The surface this binder covers is a patch of strands and neighbouring loops on a bacterial DUF2914 domain-containing protein, where charged side chains mix with nonpolar and aromatic ones. The binder is a nanobody, numbered sequentially along its chain rather than by an antibody convention.

Target: MRFLAHSCLFVSLLLFMPGQIMAQEGSLTVAEMSITTRIVRGNPVDSVQCISSSALHELYCFTKIAAPDDGEREIVHVWYRNDEKISRFLLPVRGTSWRTYSKKLITKGMAGDWRVDVLDSDGNLLKSTKFRLN

Starting nanobody: QVQLVETGGGLVQAGGSLRLSCAASGNTSGIYLMGWYRQAPGKQRELVAAISRLGGTEYADSVQGRFTISRDNAKNAVYLQMNSLTPEDTAVYFCNAVQATGSRHPRQIEYWGQGTQVTVSS

Predicted starting complex, target first:
């Protein structure tokens, strides 16, 4: 009896080889995320980490979401300023690869340390990104 | 193009209730989010409540527990039940809808109603 594929390495690899549905841990994932000044043809044109709030701007949080099937799902973008919750945006996910975004009008008095959290519909944190408004 | 028609505004005494309705018509395919914003004199327009096609809701902190948003997906209609009203709730209330269209290059388009006045007397 030769255990060519057995061995602790082979057995473990064979048990988790291609075709196994191990993705139970990630029903939605955030494939791309960025803070951007503009969306063109469904894509962010830049990625900002710091920008001045002294002029009126709108900023976008762009996300590309990966899903396991074509079922309709929902995510939430939560915008924080200095750790205070400011806005929540309910966004659809329709398909296995879906681009969506939230928009925030930037006015005077909004300087601070900002964060956007991406949540699934159960409230689980999927991804987070930070940026600074001066 | 989508048209939003609000009804149900008016004058009410403090402590009273009102129910706002908004129906969407036209090319309503892909309307994902519907809701209400309000604008009081001298203030910026602010979110009051929103509801997604899947039933997810969002409320402003100032209305949490007093206002309830609901939706009829078959009619593309959204409703705002406003209870325990105070003079601070006086504003023009605007219906809003967000349409997500396209599969390869998704677009998010906002539509606004004309607004309906809500006045809460003390």
């Amino acid at each position: 009896m030769r255990f060519l594929a057995h061995s602790c390495l082979f057995v473990s690899l064979l048990l988790f080889m291609p075709g196994q549905i191990m993705a139970q841990e990630g029903s939605l994932t955030v494939a791309e995320m960025s803070i951007t000044t503009r969306i063109v043809r469904g894509n962010p044109v830049d990625s900002v980490q710091c920008i001045s709030s002294s002029a009126l701007h709108e900023l976008y949080c762009f996300t590309k979401i990966a899903a396991p099937d074509d079922g309709e799902r929902e995510i939430v973008h939560v915008w924080y300023r200095n750790d205070e919750k400011i806005s929540r945006f309910l966004l659809p996910v329709r398909g296995t690869s879906w681009r969506t975004y939230s928009k925030k009008l930037i006015t005077k008095g909004m300087a601070g340390d900002w964060r956007v959290d991406v949540l699934d519909s159960d409230g689980n944190l999927l991804k987070s990104t930070k940026f600074r408004l001066n | 193009q989508v048209q939003l028609v609000e009804t149900g505004g008016g004058l009410v005494q403090a402590g009273g209730s009102l129910r706002l309705s908004c129906a969407a018509s036209g090319n309503t395919s892909g309307i994902y989010l519907m809701g209400w914003y309000r604008q009081a004199p001298g203030k910026q327009r602010e979110l009051v409540a929103a509801i997604s096609r899947l039933g997810g809701t969002e409320y402003a902190d100032s209305v949490q527990g007093r206002f309830t948003i609901s939706r009829d997906n078959a009619k593309n209609a959204v409703y705002l039940q406003m209870n325990s009203l105070t003079p601070e709730d006086t504003a023009v209330y605007f219906c809003n809808a967000v349409q997500a269209t396209g599969s390869r290059h998704p677009r998010q388009i906002e539509y606004w109603g004309q607004g309906t006045q809500v006045t809460v007397s003390s």

Every structure and binding effect here is computed rather than measured. Each variant is built on and compared with the parent, the best design so far. Mutations are always in the nanobody.

## Variant 1

We begin with Y32F, G56A and T101S, which together are predicted to be harmful. In CDR1, Tyr32 lies against the target's Leu91 and Pro92 and hydrogen-bonds to its Glu74. Phenylalanine keeps the nonpolar contacts but loses Glu74, so the missing hydroxyl is a plausible cause. The other positions hardly reach the target.

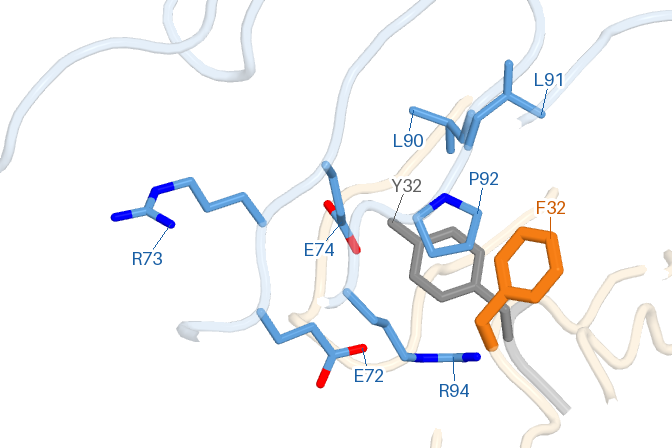
Y32F near the target's Glu74, Leu91 and Pro92, with the old side chain gray, the new one orange and target residues blue. Each close-up shows one of several predicted models, with close polar atoms joined by dashes; only those that persist from model to model count as bonds in the text.

## Variant 2

E58I with Q108V is predicted to be harmless, though no improvement, so the parent stays. In CDR2, position 58 trades a salt bridge with the target's Arg88 for nonpolar contact along Arg88, Phe89 and Leu90. In CDR3, valine gives up the hydrogen bonds Gln108 makes to the target's Thr100 and Tyr101. Gains and losses may cancel.

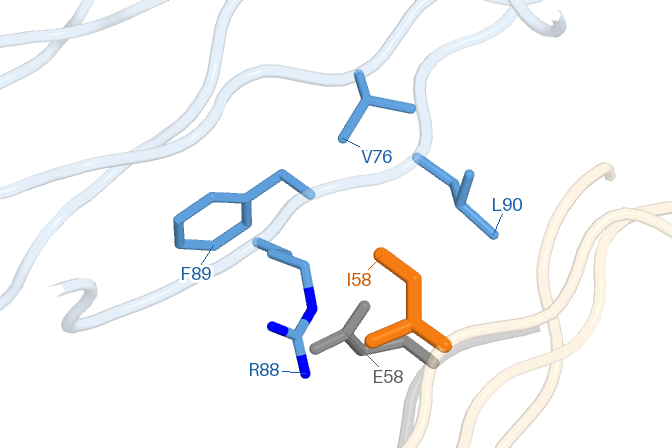
E58I beside the target's Arg88, Phe89 and Leu90.

## Variant 3

For S52W and G56Y, the prediction is very harmful, and the model cannot place the nanobody reliably. The parent's Ser52 hydrogen-bonds to the target's Glu74, while Gly56 grazes Glu74 and Leu90. There is probably too little room for both large rings.

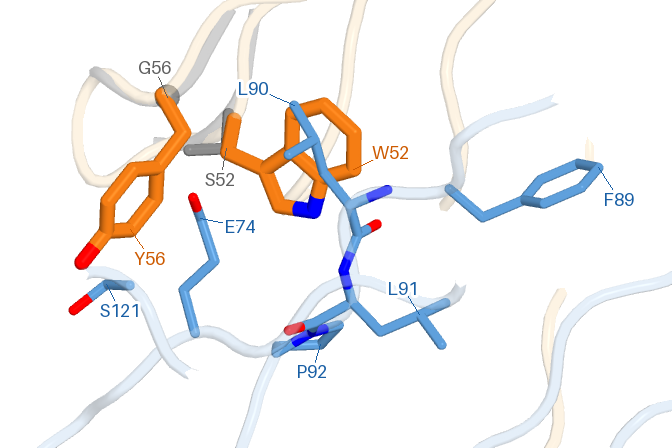
G56Y and S52W laid onto the parent's pose, near the target's Glu74 and Leu90.

## Variant 4

Next come L33F, S52T and H105L, predicted to be severely harmful. The parent's Leu33 rests on the target's Leu90, Ser52 bonds to Glu74, and His105 bonds to the backbone of Arg41. Added bulk or lost polar contacts could be responsible, but with no trustworthy complex we cannot tell.

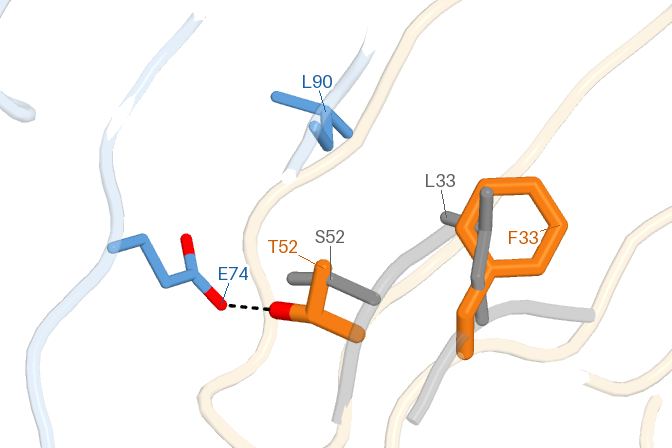
S52T and L33F by the target's Glu74 and Leu90.

## Variant 5

The combination M34R, R104K and Q108M is predicted to be harmful. Methionine reaches the target's Pro92 and Tyr101 but cannot reproduce glutamine's hydrogen bonds. Lys104 loses the bond to the target's Arg99 backbone, and the nanobody's Pro106 also leaves Arg99. Position 34 stays off the interface. A looser CDR3 is the likely cost, despite a new bond from framework Gln44 to the target's Thr107.

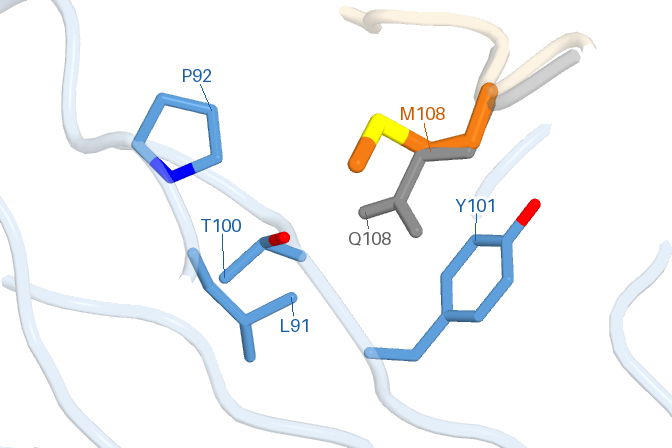
Q108M near the target's Pro92, Thr100 and Tyr101.

## Variant 6

R53I and A100V are predicted to be helpful, and this becomes the parent. Val100 keeps alanine's backbone hydrogen bond with the target's Arg94 and adds contact with Pro92, Arg94 and Trp98. Ile53 gives up a salt bridge to the target's Glu72, but also removes a positive charge close to Arg94. Snugger packing, less repulsion or both could explain the gain.

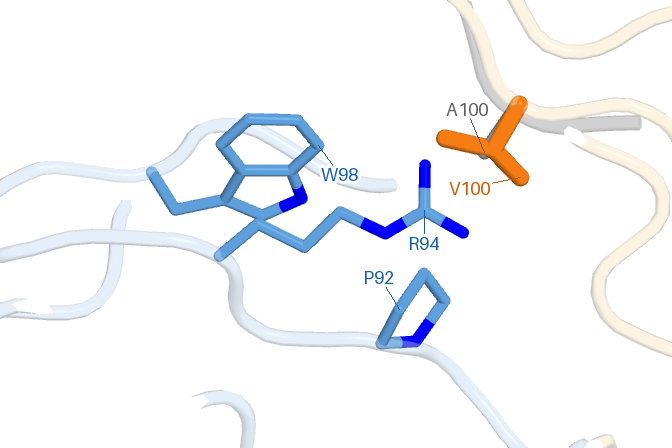
A100V among the target's Pro92, Arg94 and Trp98.

## Variant 7

Together, Y32N, S52R and V100L are predicted to be very harmful. The nanobody settles in a different orientation. Asn32 leaves the target's Glu74, Leu91 and Pro92 for Leu90, and Leu100 retains only Pro92. Arg52 forms a salt bridge with Glu74 but comes close to the like-charged Arg88. The new contacts apparently cannot replace the old arrangement.

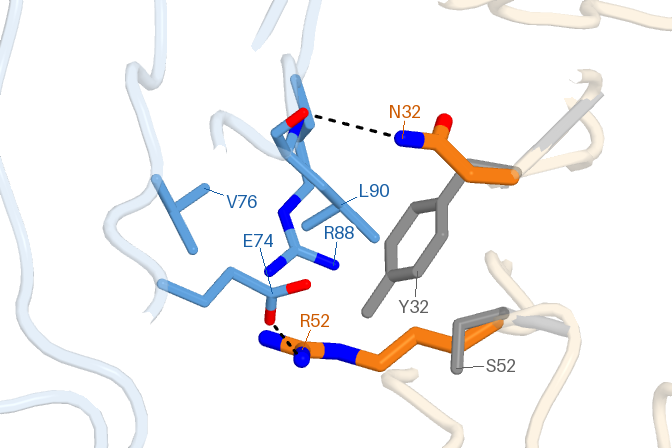
Y32N and S52R near the target's Glu74, Arg88 and Leu90, with the parent laid onto the new pose.

## Variant 8

With L54K and V100E, the predicted effect is harmful. Lys54 keeps leucine's contacts with the target's Glu72 and Arg73 and adds a bond to the Glu72 backbone. Glu100, however, forms no salt bridge with the target's Arg94 and keeps only Pro92, while the nanobody's Arg104 loses its bond to Arg99. This spot seems to prefer compact nonpolar packing to a complementary charge.

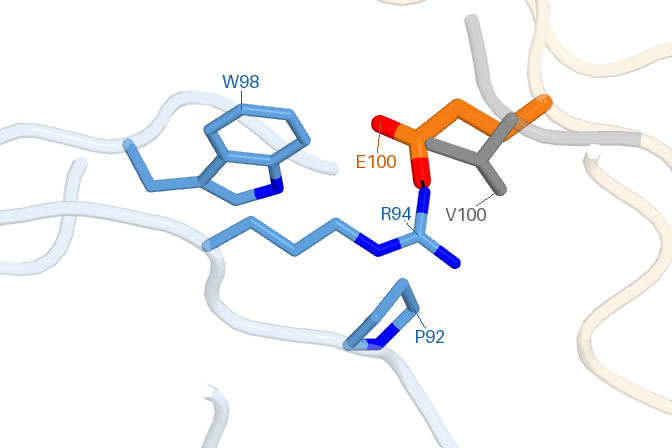
V100E facing the target's Pro92, Arg94 and Trp98.

## Variant 9

G56S, R104S and P106A are predicted to be helpful, and all are carried forward. Ser56 hydrogen-bonds to the target's Glu74 and touches Leu90, which glycine only grazes. Ser104 and Ala106 both pair backbone to backbone with the target's Arg99, and Ser104 bonds to it through a side chain too. Ala106 keeps proline's contact with Trp98 and adds Thr100, while the nanobody's His105 settles against Gly42 and Arg99. Alanine has the backbone NH that proline lacks, which may let CDR3 lie along this strand.

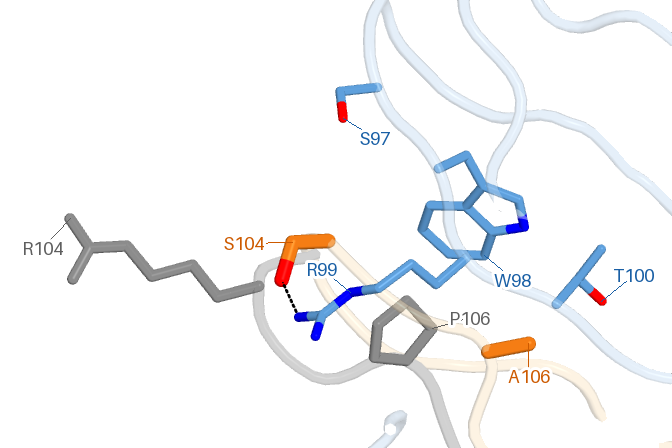
P106A and R104S along the target's Trp98, Arg99 and Thr100.

## Variant 10

Pairing H105L with Q108I is predicted to be strongly harmful. Leu105 still touches the target's Gly42 and Arg99 but loses Arg41. Ile108 stays against the target's Tyr101 without glutamine's bond to its backbone. These modest changes do not fully explain so large a drop.

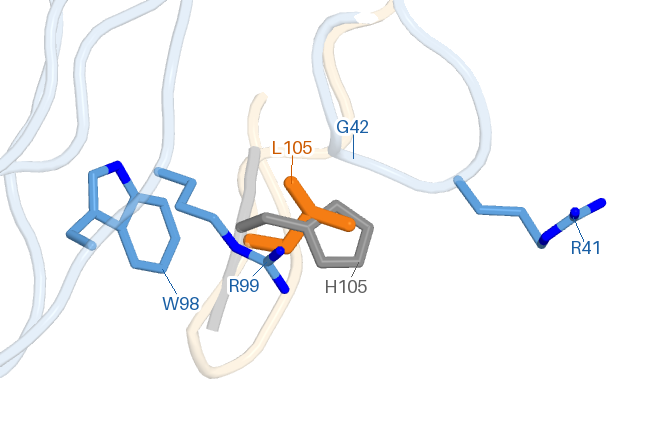
H105L beside the target's Arg41, Gly42 and Arg99.

## Variant 11

Now take G30M, Y32R and T101S, predicted to be very harmful. No dependable binding arrangement emerges. Positions 30 and 101 only skim the target in the parent, so suspicion falls on losing the Tyr32 ring, even though arginine might in principle pair with the target's Glu74.

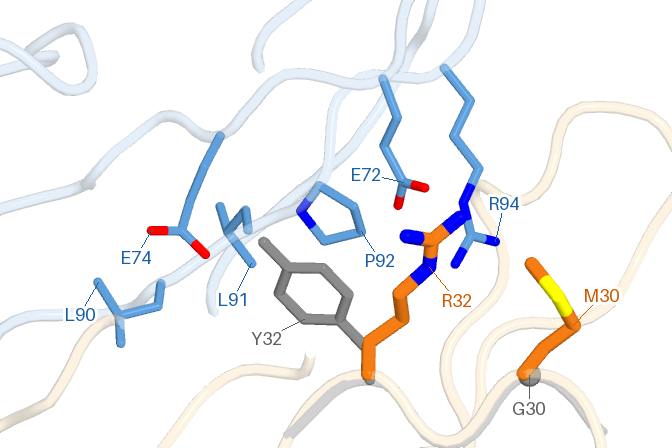
Y32R and G30M laid onto the parent's pose, near the target's Glu74, Pro92 and Arg94.

## Variant 12

S56G, Q108F and I109T are predicted to be helpful, giving a new parent. Phe108 gives up the bond to the target's Tyr101 backbone, but its ring spans Tyr101 and Leu91, a plausible source of the gain. Thr109 makes no lasting contact. Gly56 surrenders serine's bond to the target's Glu74, so that bond appears dispensable. Meanwhile, the nanobody's Tyr32 gains contact with Glu72, and Leu54 with Glu72 and Arg73.

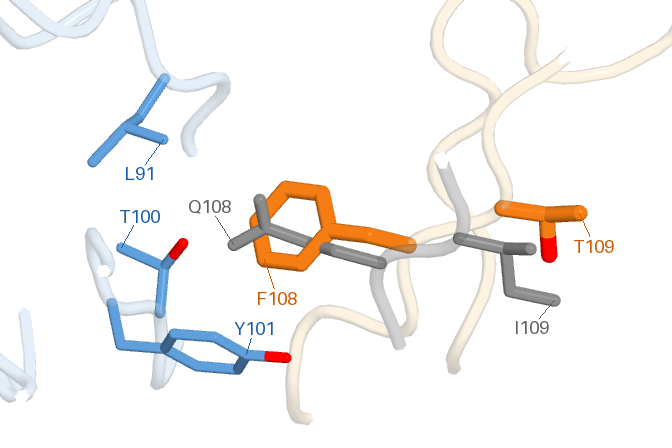
Q108F and I109T near the target's Leu91, Thr100 and Tyr101.

## Variant 13

The prediction for Y32V with S103D is severely harmful, and the complex is too uncertain to inspect. Valine has neither the reach nor the hydroxyl with which Tyr32 engages the target's Glu72, Glu74, Leu91 and Pro92. The parent's Ser103 only brushes the target's Trp98, although a new charge there could also matter.

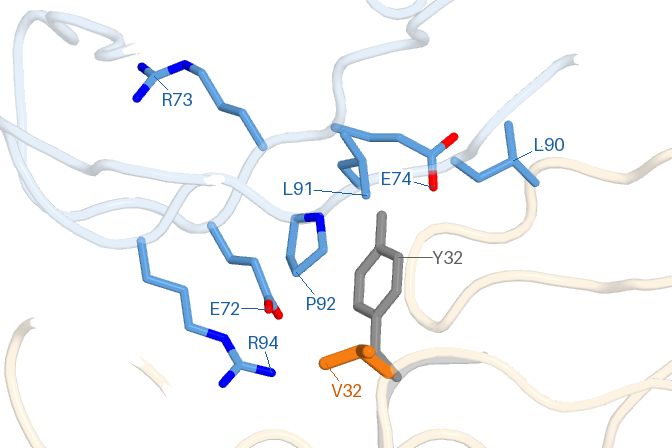
Y32V laid onto the parent's pose, near the target's Glu72, Glu74, Leu91 and Pro92.

## Variant 14

Y32W and G102E are predicted to be harmful. Tryptophan covers tyrosine's partners and adds the target's Leu90, but hydrogen-bonds to that backbone instead of Glu74. Glu102 stays peripheral, as glycine is. The nanobody's Ser104 loses a bond to Arg99, and Phe108 leaves Leu91. The larger ring may unsettle the wider fit.

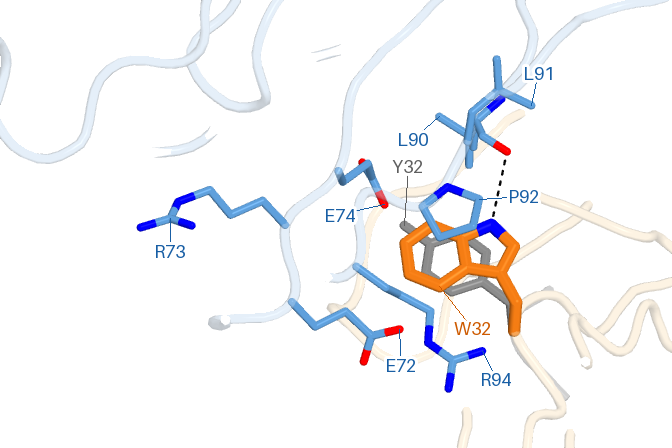
Y32W against the target's Glu74, Leu90, Leu91 and Pro92.

## Variant 15

Here Y32K, I53R and V100I are predicted to be very harmful, with the nanobody's placement left unresolved. Lysine removes the ring at 32, arginine restores a charge near the target's Arg94, and isoleucine adds bulk where Val100 meets Pro92 and Arg94. Any of these could contribute.

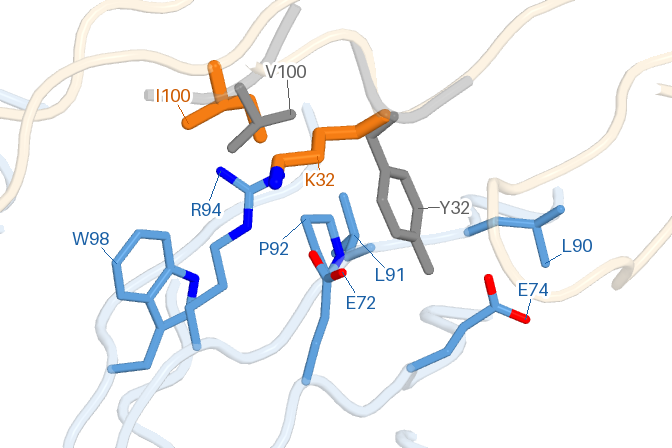
Y32K and V100I laid onto the parent's pose, near the target's Glu74, Pro92 and Arg94.

## Variant 16

A106P with F108M is predicted to be strongly harmful. Proline still touches the target's Trp98 but loses Thr100 and the backbone pairing with Arg99, as its missing NH would suggest. Methionine keeps the target's Tyr101 but loses Leu91. Contacts from the nanobody's Tyr32, Leu54 and Ser104 also thin out.

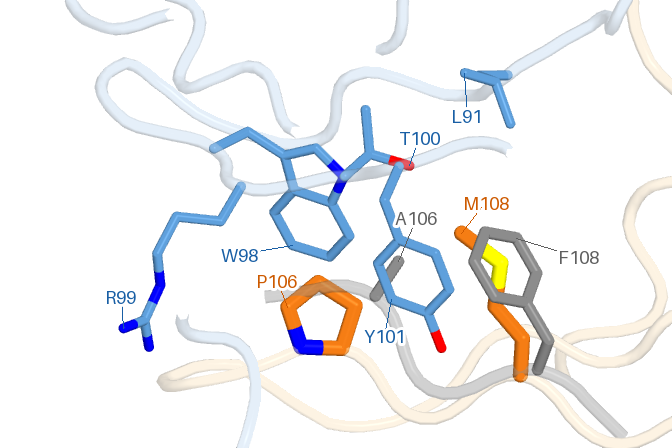
A106P and F108M along the target's Leu91, Trp98, Arg99 and Tyr101.

## What the target wants

The best design is variant 12, carrying R53I, A100V, R104S, P106A, Q108F and I109T. It is predicted to bind far better than the starting nanobody, with a confidently modelled interface.

Final nanobody: QVQLVETGGGLVQAGGSLRLSCAASGNTSGIYLMGWYRQAPGKQRELVAAISILGGTEYADSVQGRFTISRDNAKNAVYLQMNSLTPEDTAVYFCNAVQVTGSSHARFTEYWGQGTQVTVSS

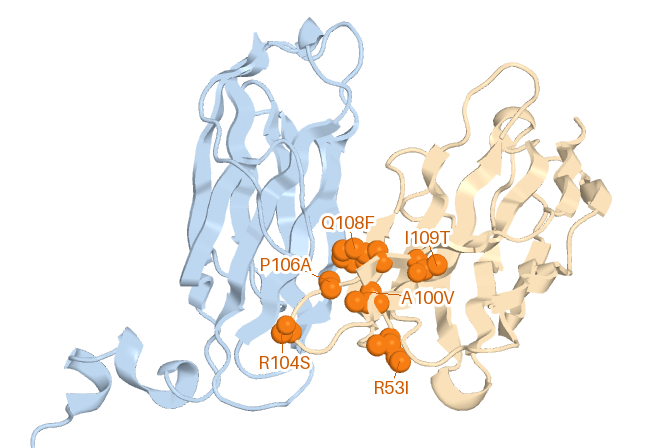
The final complex, with the target pale blue, the nanobody pale orange and side chains that differ from the start as orange spheres.

Because mutations come in groups, each position's role remains an inference. The predictions favor tyrosine at nanobody position 32, its ring against the target's Leu91 and Pro92 and its hydroxyl on Glu74. Around it, they favor small residues at 52 and 56, with Ser52 also bonding to Glu74. Leu33 covers the target's Leu90, Leu54 lies along Glu72 to Glu74, and Glu58 pairs with Arg88, though that salt bridge seems replaceable.

In CDR3, they favor a compact valine at 100 against the target's Pro92 and Arg94, serine at 104 and alanine at 106 for backbone pairing with Arg99, histidine at 105 beside Arg41 and Gly42, and an aromatic ring at 108 across Leu91 and Tyr101.

The predictions argue against replacing Tyr32 or His105, enlarging Ser52 or Val100, returning proline to 106, and adding a charge merely because an opposite one lies nearby.